# Side-chain chemistry at a nanobody interface with a YbhB/YbcL family protein

The site on this bacterial YbhB/YbcL family Raf kinase inhibitor-like protein mixes polar groups on its strands with aromatic rings, prolines and charged residues in the surrounding loops. A binder must cover the nonpolar surfaces while giving partners to the polar atoms that it removes from water. The binder here was a 124-residue nanobody. Nothing was measured at the bench: every structure and outcome came from computational prediction.

Target sequence: MAFKLFSNAFSEGGWIPELHSCQGADLSPSLEWSGAPPETLSYALILEDPDAPAGTWCHWLLYDLGAKVQGLAQGYKPGSLGTSGTNDFGKPGYGGPCPPKGGPHRYFFKLHALATHTLGLPAGVKRAELLKALQGHVLAEARYMGRFERR

Starting nanobody sequence: QVQLQESGGGLEQAGDSLRLSCAASGLTSRIVVSGWFRQAPGKEREFVAYIFRYIPNTYYTNSVKGRFTISRDNAKNTVYLQMNSLKPEDTAVYYCARSLSYGGDTKEEQYDYWGQGTQVTVSS

Structure prediction before any mutation:
């Protein structure tokens, strides 16, 4: 079985509901995954918008999720599972879509299956630090994409 | 909601410096971009500069590059515009604006909150 990530909140390439955005309650969507390599010892999740004018905007950094974790419930709170990095809104955990008006942006949930129990990172690291720590540990990657537009 | 208050405007001579401040109050936690616009008499309001709250990016319109510096103090929810080497062409009402969007943009419609404006007058 291939390593797959999905959400029950929206279809692949579909529209992310307002509930999960700056125009609603800004709650993380539910996520589920399956089919990770048997050697997997932990997971790291990155949510990013590559379409942001100032460069890729980081919405969520979550690492050191245990190998037995197979999903995240809606409304993730920092400290509940794994270790949270600092997103580009300056906060731990999830910050939802809030693109400039006038066009949809793509939001990529990227899940990495890792060959290590921990990345050895403190809480609050930024995207660049997390990406550097992932090097050499990634067994497989799964992604799921949704769109959001502010009108 | 969010209220913005500019201060620091005034009458200056060409070549002088002036520092504008924009304090934000209210529900400021989702503000991501802060900017300055200006409107000269008889002209449309134009972009001057913007700054992101949590990343190091700053942007300036060409006519102020090298003379104006935008900066921030996140603990005070305040953004500043340091205006050096003032020219008569800088005479305008200066408005601060803030946005929930992370787009960083020169267009007015991308800004969600606006101050009342502060007058800057530069005599030759």
């Amino acid at each position: 079985m291939a390593f797959k990530l999905f959400s029950n909140a929206f279809s692949e390439g579909g529209w992310i509901p307002e509930l999960h955005s700056c125009q609603g309650a800004d709650l993380s969507p539910s996520l589920e995954w399956s089919g990770a390599p048997p050697e997997t010892l932990s997971y790291a999740l990155i949510l990013e918008d590559p379409d942001a004018p100032a460069g890729t905007w980081c919405h969520w950094l979550l690492y050191d999720l245990g190998a037995k974790v197979q999903g995240l419930a809606q409304g993730y709170k920092p400290g509940s599972l794994g270790t949270s990095g600092t997103n580009d809104f300056g906060k731990p955990g999830y910050g939802g879509p809030c693109p400039p008006k006038g066009g949809p942006h793509r939001y990529f949930f990227k899940l990495h299956a890792l060959a290590t129990h921990t990345l050895g990172l403190p809480a609050g690291v930024k995207r660049a630090e997390l990406l550097k720590a992932l090097q050499g540990h990634v067994l497989a990657e799964a992604r799921y994409m949704g769109r959001f537009e502010r009108r | 909601q969010v209220q913005l208050q500019e201060s620091g405007g005034g009458l200056e001579q060409a070549g002088d410096s002036l520092r504008l401040s924009c304090a934000a109050s209210g529900l400021t936690s989702r503000i991501v971009v802060s900017g300055w616009f200006r409107q000269a008499p008889g002209k449309e309001r134009e972009f001057v500069a913007y700054i992101f709250r949590y990343i190091p990016n700053t942007y300036y319109t060409n006519s102020v590059k090298g003379r104006f510096t935008i900066s921030r103090d996140n603990a005070k929810n305040t953004v500043y515009l340091q205006m050096n080497s003032l020219k008569p062409e800088d005479t305008a009402v200066y408005y601060c604006a803030r946005s929930l969007s992370y787009g960083g943009d020169t267009k007015e419609e991308q800004y969600d909150y606006w101050g009342q404006g502060t007058q800057v007058t530069v005599s030759s």

Residues were numbered sequentially along each chain, without an antibody numbering scheme. All mutations were in the nanobody, and each trial was built on and compared with the best design so far, called the parent sequence.

In the starting model, Tyr102 of the binder's CDR3 loop hydrogen-bonded to target Asp49, His59 and Tyr107, with its ring among target Ala52, Trp57, Phe89, Cys98 and Pro99. Binder Val32 in CDR1 and Phe52, Tyr54 and Ile55 in CDR2 together covered target Ala54, Trp57, Phe89 and Gly90. Salt bridges joined binder Arg30 to target Asp26 and binder Asp112 to target Arg150.

## Trial 1. Ser101Tyr

Ser101Tyr in CDR3 reduced predicted binding. The serine had only grazed target Cys98, Pro99, Pro100 and Arg150. A ring offered more surface, but this variant could not be placed reliably on the target, so no contacts explained the loss. The parent sequence was kept.

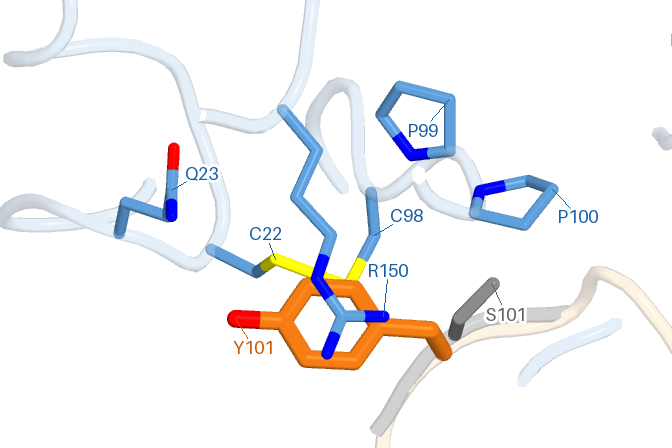
Binder Ser101Tyr near target Cys98, Pro99, Pro100 and Arg150, with the old side chain in gray, the new one in orange and target residues in blue. Only one of the repeated predictions is pictured each time, with dashes for its possible hydrogen bonds; some don't hold up in repeat predictions, and the text doesn't count them.

## Trial 2. Leu100Ile

Leu100Ile in CDR3 gave a predicted gain. Leucine had made marginal contact with target Cys98 and Arg150, whereas isoleucine rested against Cys98, and binder Ser101 acquired a hydrogen bond to the backbone of target Pro99. Isoleucine branches closer to the main chain, which may have settled this stretch of the loop against the target. The variant became the parent sequence.

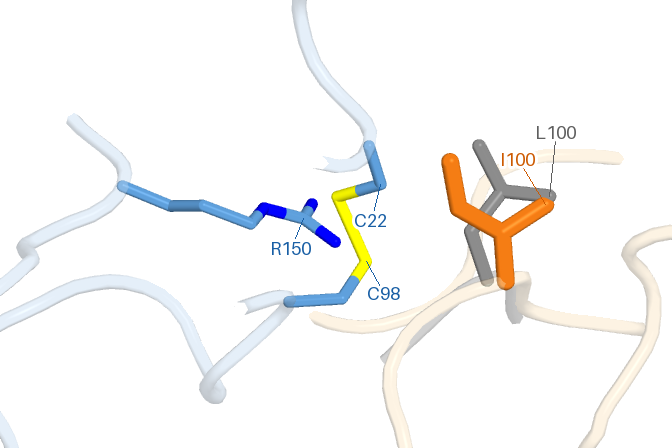
Binder Leu100Ile beside target Cys22, Cys98 and Arg150.

## Trial 3. Tyr54Ser and Gln110Lys

With Tyr54Ser in CDR2 and Gln110Lys in CDR3, predicted affinity was much lower. Ser54 hydrogen-bonded to the backbone of target Phe89 and Gly90, and its own backbone bonded to target Lys126, but the ring that had covered Phe89 and Gly90 was gone. Lys110 kept the glutamine's bond to the backbone of target Lys101 while losing contact with target Pro100. Binder Ser101 also lost its bond to target Pro99. The new polar contacts apparently did not repay the lost packing, and a positive charge near the target's lysine may have added to the cost. Neither mutation was retained.

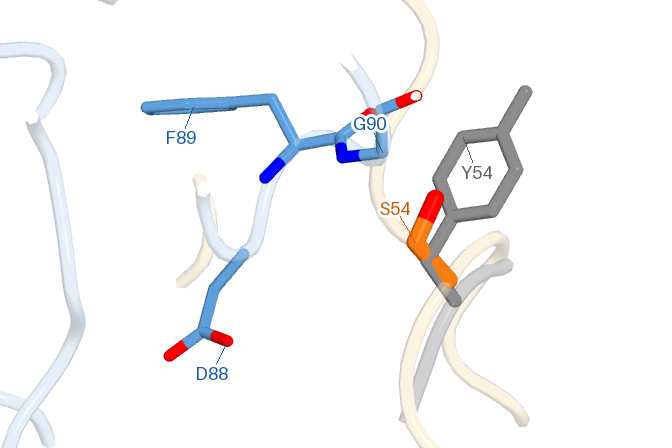
Binder Tyr54Ser beside target Asp88, Phe89 and Gly90.

## Trial 4. Asn57Ser and Gly103Leu

Asn57Ser in CDR2 with Gly103Leu in CDR3 caused a large predicted loss. Binder Asn57 had been at the edge of target Ala54, and Gly103 had lightly touched target Pro53 and Pro100. No dependable complex emerged. Leucine may have crowded the prolines, although the two mutations could not be separated, and both were dropped.

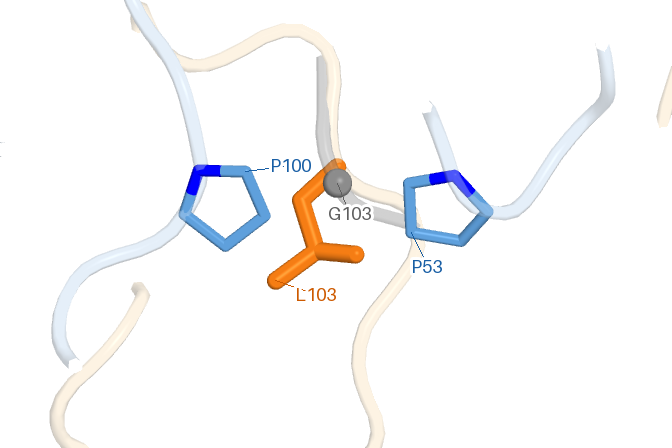
Binder Gly103Leu near target Pro53 and Pro100.

## Trial 5. Tyr54Met and Gln110Trp

The Tyr54Met and Gln110Trp variant was far inferior by the score. Its position on the target was uncertain. Methionine replaced the flat ring on target Phe89 and Gly90 with a flexible chain, while tryptophan put a bulky ring where glutamine had met target Pro100 and the Lys101 backbone. Either could have been responsible, and the parent sequence stood.

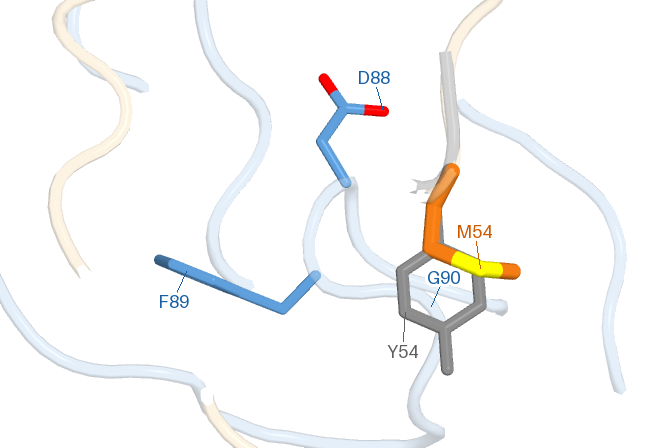
Binder Tyr54Met near target Asp88, Phe89 and Gly90.

## Trial 6. Ile55Pro and Asp112Pro

Predicted binding was greatly reduced by Ile55Pro in CDR2 together with Asp112Pro in CDR3. These removed the isoleucine lying on target Trp57 and the carboxylate paired with target Arg150. Proline also restricts the backbone and lacks an amide hydrogen, so either loop might have been distorted. No reliable binding mode was found, and the pair was discarded.

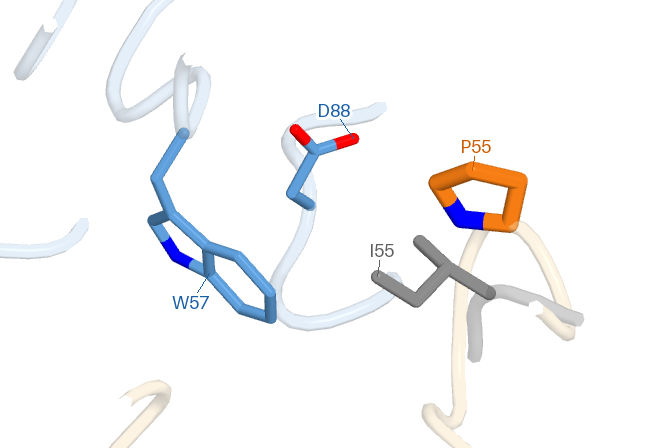
Binder Ile55Pro near target Trp57 and Asp88.

## Trial 7. Gly103Pro

Gly103Pro alone produced a large predicted loss. The glycine had made only slight contact with target Pro53 and Pro100, yet without it the nanobody could not be positioned with confidence. Its value probably lay in its small size or backbone freedom, immediately after binder Tyr102. Glycine was kept.

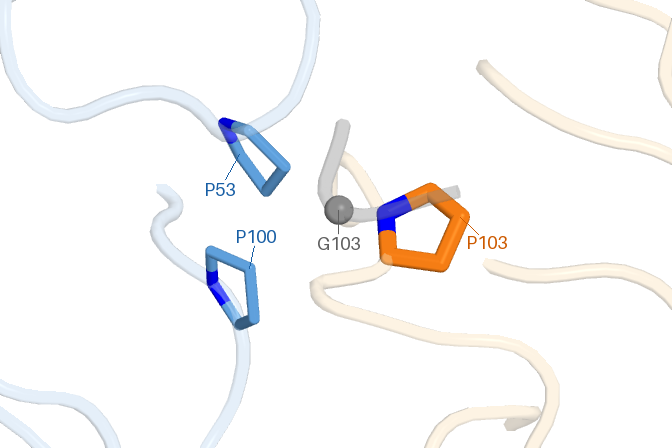
Binder Gly103Pro near target Pro53 and Pro100.

## Trial 8. Tyr102Phe and Gly103Met

For Tyr102Phe with Gly103Met, predicted affinity was far lower. Phenylalanine lacked the hydroxyl needed to bond with target Asp49, His59 and Tyr107, and methionine added bulk near target Pro53 and Pro100. The modelled arrangement was too uncertain to apportion the loss, although every replacement of Gly103 had now accompanied a poor result. The parent sequence was unchanged.

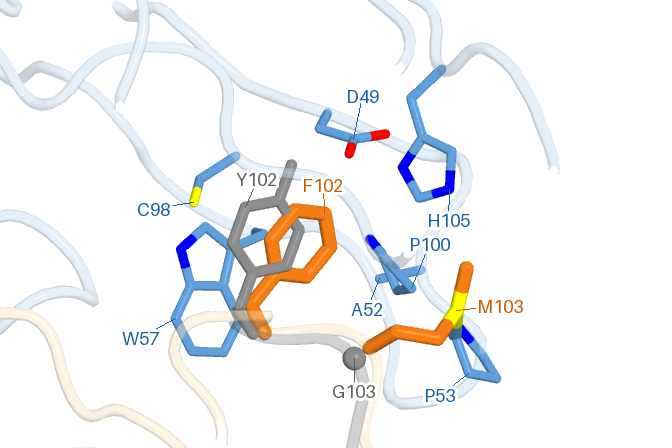
Binder Tyr102Phe and Gly103Met among target Asp49, Ala52, Pro53, Trp57, Cys98, Pro100 and His105.

## Trial 9. Ile100Tyr and Gln110Glu

Combining Ile100Tyr with Gln110Glu sharply reduced predicted binding. A large ring replaced the compact side chain on target Cys98, and a charge replaced the neutral amide beside target Pro100 and Lys101. Without a trustworthy complex, the cause remained unresolved. The pair was not adopted.

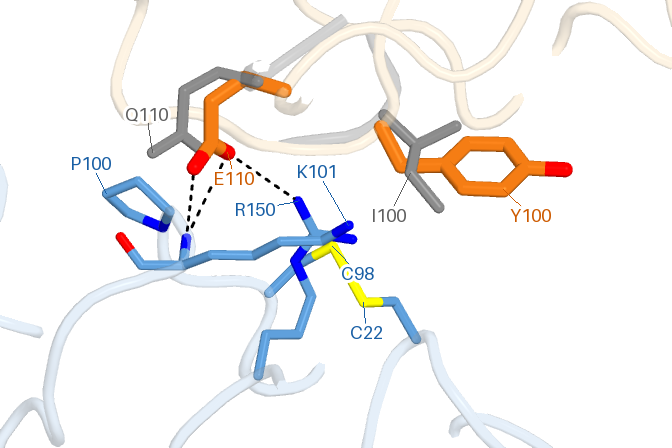
Binder Ile100Tyr and Gln110Glu near target Cys22, Cys98, Pro100, Lys101 and Arg150.

## Trial 10. Tyr102Gln and Glu109Arg

Tyr102Gln and Glu109Arg, both in CDR3, left predicted binding essentially unchanged. Glutamine reproduced the tyrosine's hydrogen bonds to target Asp49, His59 and Tyr107 and bonded to the Cys98 backbone. It still lay against target Trp57, Phe89 and Pro99, although it no longer reached Ala52. Arg109 rested on target Lys101 and bonded to its backbone, where glutamate had scarcely made contact. Binder Ser101 traded its bonds to the backbone of target Cys98 and Pro99 for one to Arg150.

This suggested that suitable hydrogen bonding at position 102 mattered more than an aromatic ring, though Arg109 may have offset a cost. The parent sequence was retained.

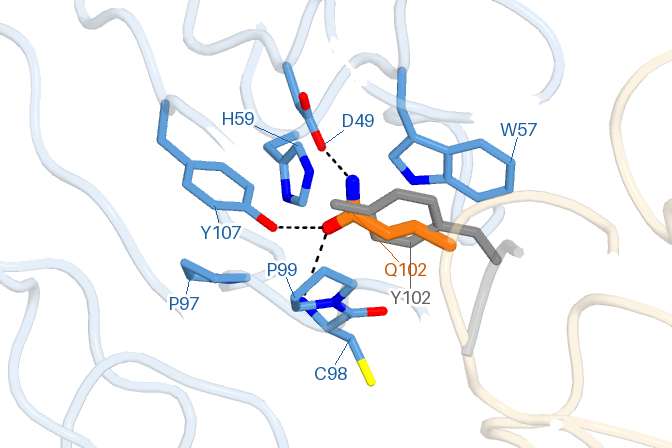
Binder Tyr102Gln among target Asp49, Trp57, His59, Cys98, Pro99 and Tyr107.

## Trial 11. Ile100Gln and Glu109Gln

Ile100Gln with Glu109Gln was inferior by the score. Gln100 only brushed target Cys98 and Arg150, and binder Ser101 lost its bond to the backbone of target Pro99, reversing the contacts gained in trial 2. Position 109 remained at the fringe of target Lys101. Loss of the isoleucine was therefore the likelier cause, and both mutations were set aside.

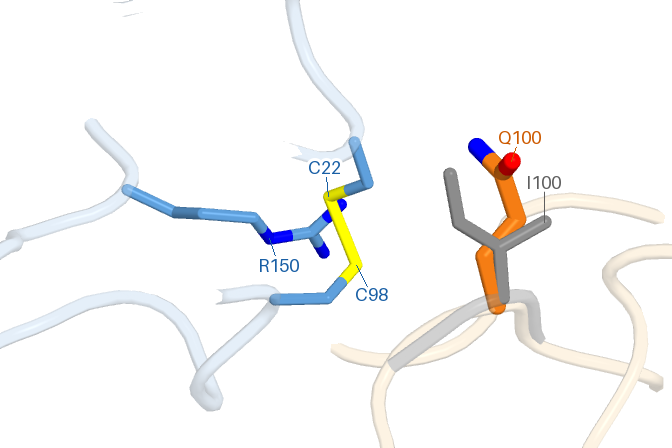
Binder Ile100Gln beside target Cys22, Cys98 and Arg150.

## Trial 12. Tyr54Phe and Ser101Tyr

Predicted binding was improved by Tyr54Phe together with Ser101Tyr. Phe54 preserved the ring contact with target Phe89 and Gly90 and added a bond from its backbone to target Lys126. Tyr101 gave up the serine's bonds to the target backbone but spread across target Cys22, Cys98, Pro99 and Arg150. Binder Ile100 lost its contact with Cys98, while binder Asn57 gained a bond to the backbone of target Ala54.

Ser101Tyr had been unfavorable in trial 1, so its effect seemed to depend on context, with Ile100, Phe54 or both perhaps helping to accommodate the ring. Both mutations entered the parent sequence.

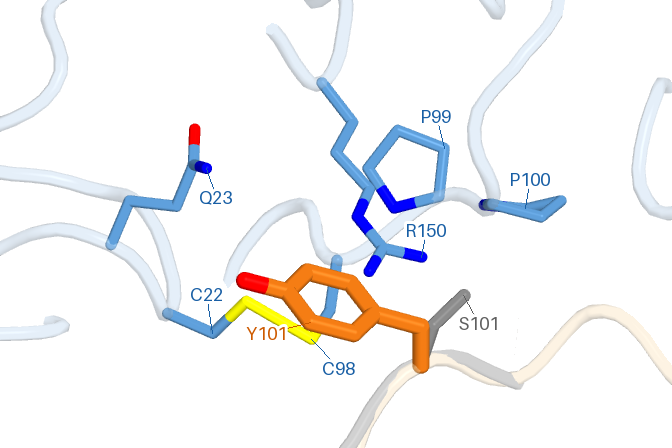
Binder Ser101Tyr beside target Cys22, Cys98, Pro99 and Arg150.

## Trial 13. Asn57Val and Gln110Glu

Asn57Val with Gln110Glu raised predicted affinity. Valine exchanged a hydrogen bond to the backbone of target Ala54 for nonpolar contact with that residue. Glu110 kept the bond to the backbone of target Lys101, lay against Pro100 and formed a salt bridge with Arg150. Binder Asp112 lost its own bridge to that arginine, and binder Tyr101 lost contact with target Pro99.

The charge pair had thus moved to a residue that also gripped the neighboring target loop, a plausible advantage, although the valine could equally have contributed. The loss in trial 9 evidently did not reflect a general intolerance of Glu110. Both mutations were carried forward.

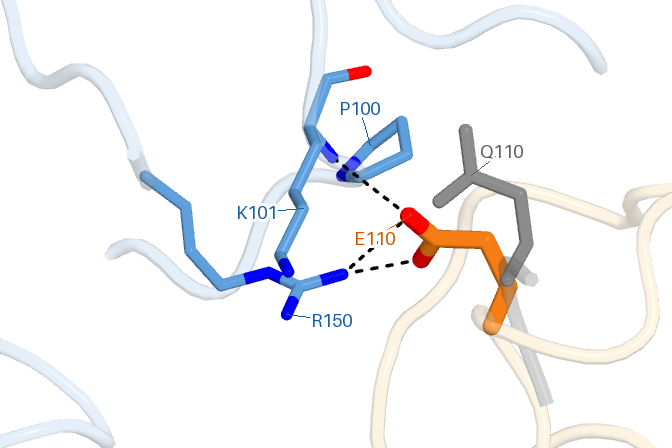
Binder Gln110Glu beside target Pro100, Lys101 and Arg150.

## Trial 14. Ile55Asn

Ile55Asn brought a large predicted loss. Isoleucine had lain against target Trp57 and Asp88, whereas asparagine kept only faint contact with Trp57. In the other loop, binder Tyr102 lost a main-chain hydrogen bond with target Cys98. A polar amide was presumably a poor cover for the tryptophan ring, and the disturbance appeared to spread across the interface. Isoleucine was retained.

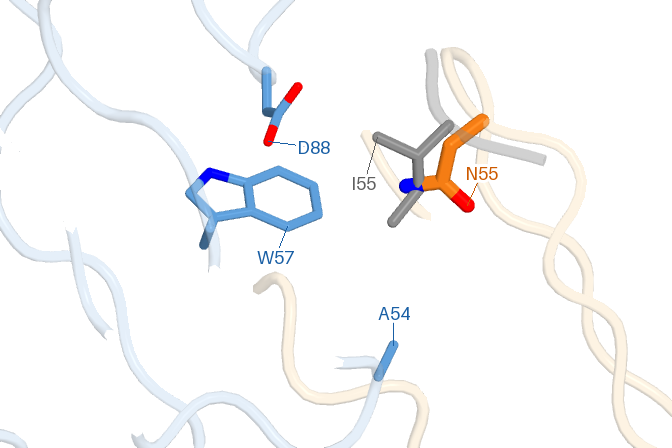
Binder Ile55Asn near target Ala54, Trp57 and Asp88.

## Trial 15. Phe54Leu and Tyr102His

Phe54Leu with Tyr102His was markedly inferior by the score. No credible placement was obtained. Leucine removed the flat ring from target Phe89 and Gly90, and histidine, though polar, may have lacked the reach or geometry to bond with target Asp49, His59 and Tyr107 as tyrosine and glutamine had. Neither mutation was kept.

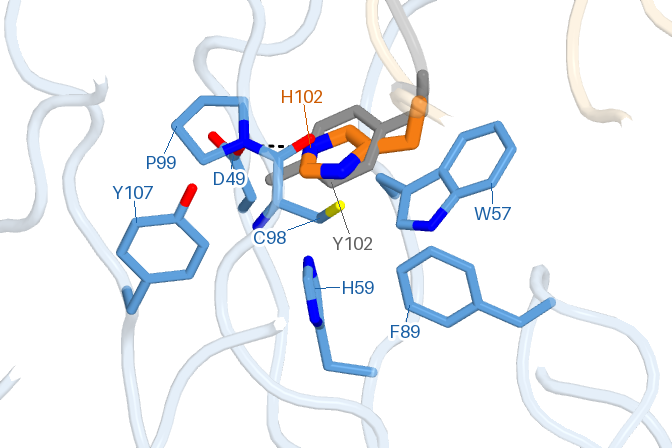
Binder Tyr102His among target Asp49, Trp57, His59, Phe89 and Tyr107.

## Trial 16. Tyr101His and Tyr102Phe

After Tyr101His and Tyr102Phe, predicted affinity was much lower. Histidine offered a smaller, more polar ring to target Cys22, Cys98 and Arg150, and phenylalanine again removed the hydroxyl that bonded to target Asp49, His59 and Tyr107. The complex was not reliably modelled. The result resembled trial 8, but Tyr102Phe was not isolated in either case. The parent sequence was kept.

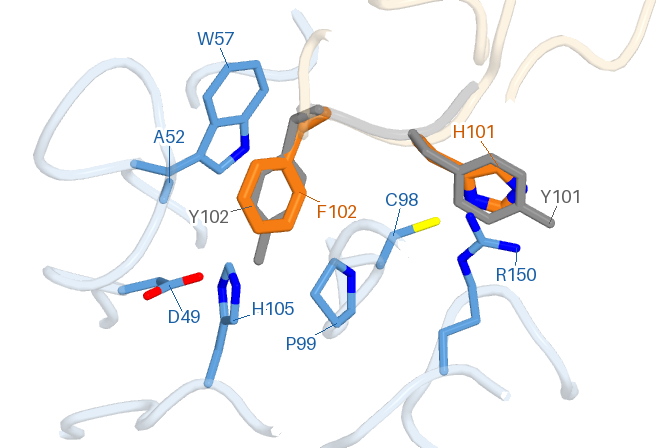
Binder Tyr101His and Tyr102Phe among target Asp49, Ala52, Trp57, Cys98, Pro99, His105 and Arg150.

## The final design and what the target favored

The best design came from trial 13 and carried Tyr54Phe, Asn57Val, Leu100Ile, Ser101Tyr and Gln110Glu. It was far superior to the starting nanobody by the score, and its interface was predicted with confidence.

Final nanobody sequence: QVQLQESGGGLEQAGDSLRLSCAASGLTSRIVVSGWFRQAPGKEREFVAYIFRFIPVTYYTNSVKGRFTISRDNAKNTVYLQMNSLKPEDTAVYYCARSIYYGGDTKEEEYDYWGQGTQVTVSS

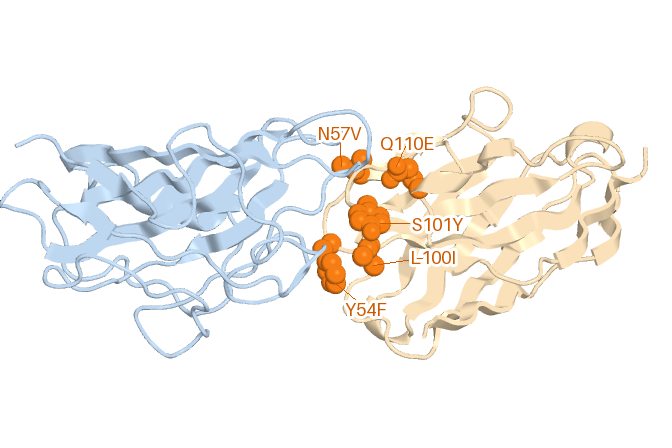
The whole final complex, with the target in pale blue, the binder in pale orange and side chains that differ from the start as orange spheres.

The predictions favored a side chain at binder position 102 able to hydrogen-bond with target Asp49, His59 and Tyr107. Tyrosine did this, as did glutamine in a variant also carrying Arg109. Around it, they favored nonpolar cover: Val32, Phe52 and Ile55 on target Trp57, an aromatic ring at 54 on target Phe89 and Gly90, and Val57 on target Ala54. In CDR3, they favored Ile100, glycine at 103, Tyr101 against target Cys22, Cys98 and Arg150, and Glu110 paired with Arg150. Tyr101 and Glu110 were favorable only in combination with other mutations.

The clearest things to avoid, each a large predicted loss on its own, were asparagine at 55 and proline at 103. On the weaker evidence of paired mutations, the predictions also disfavored removing the ring at 54, phenylalanine or histidine at 102, bulky side chains at 103, glutamine or tyrosine at 100, and lysine or tryptophan at 110.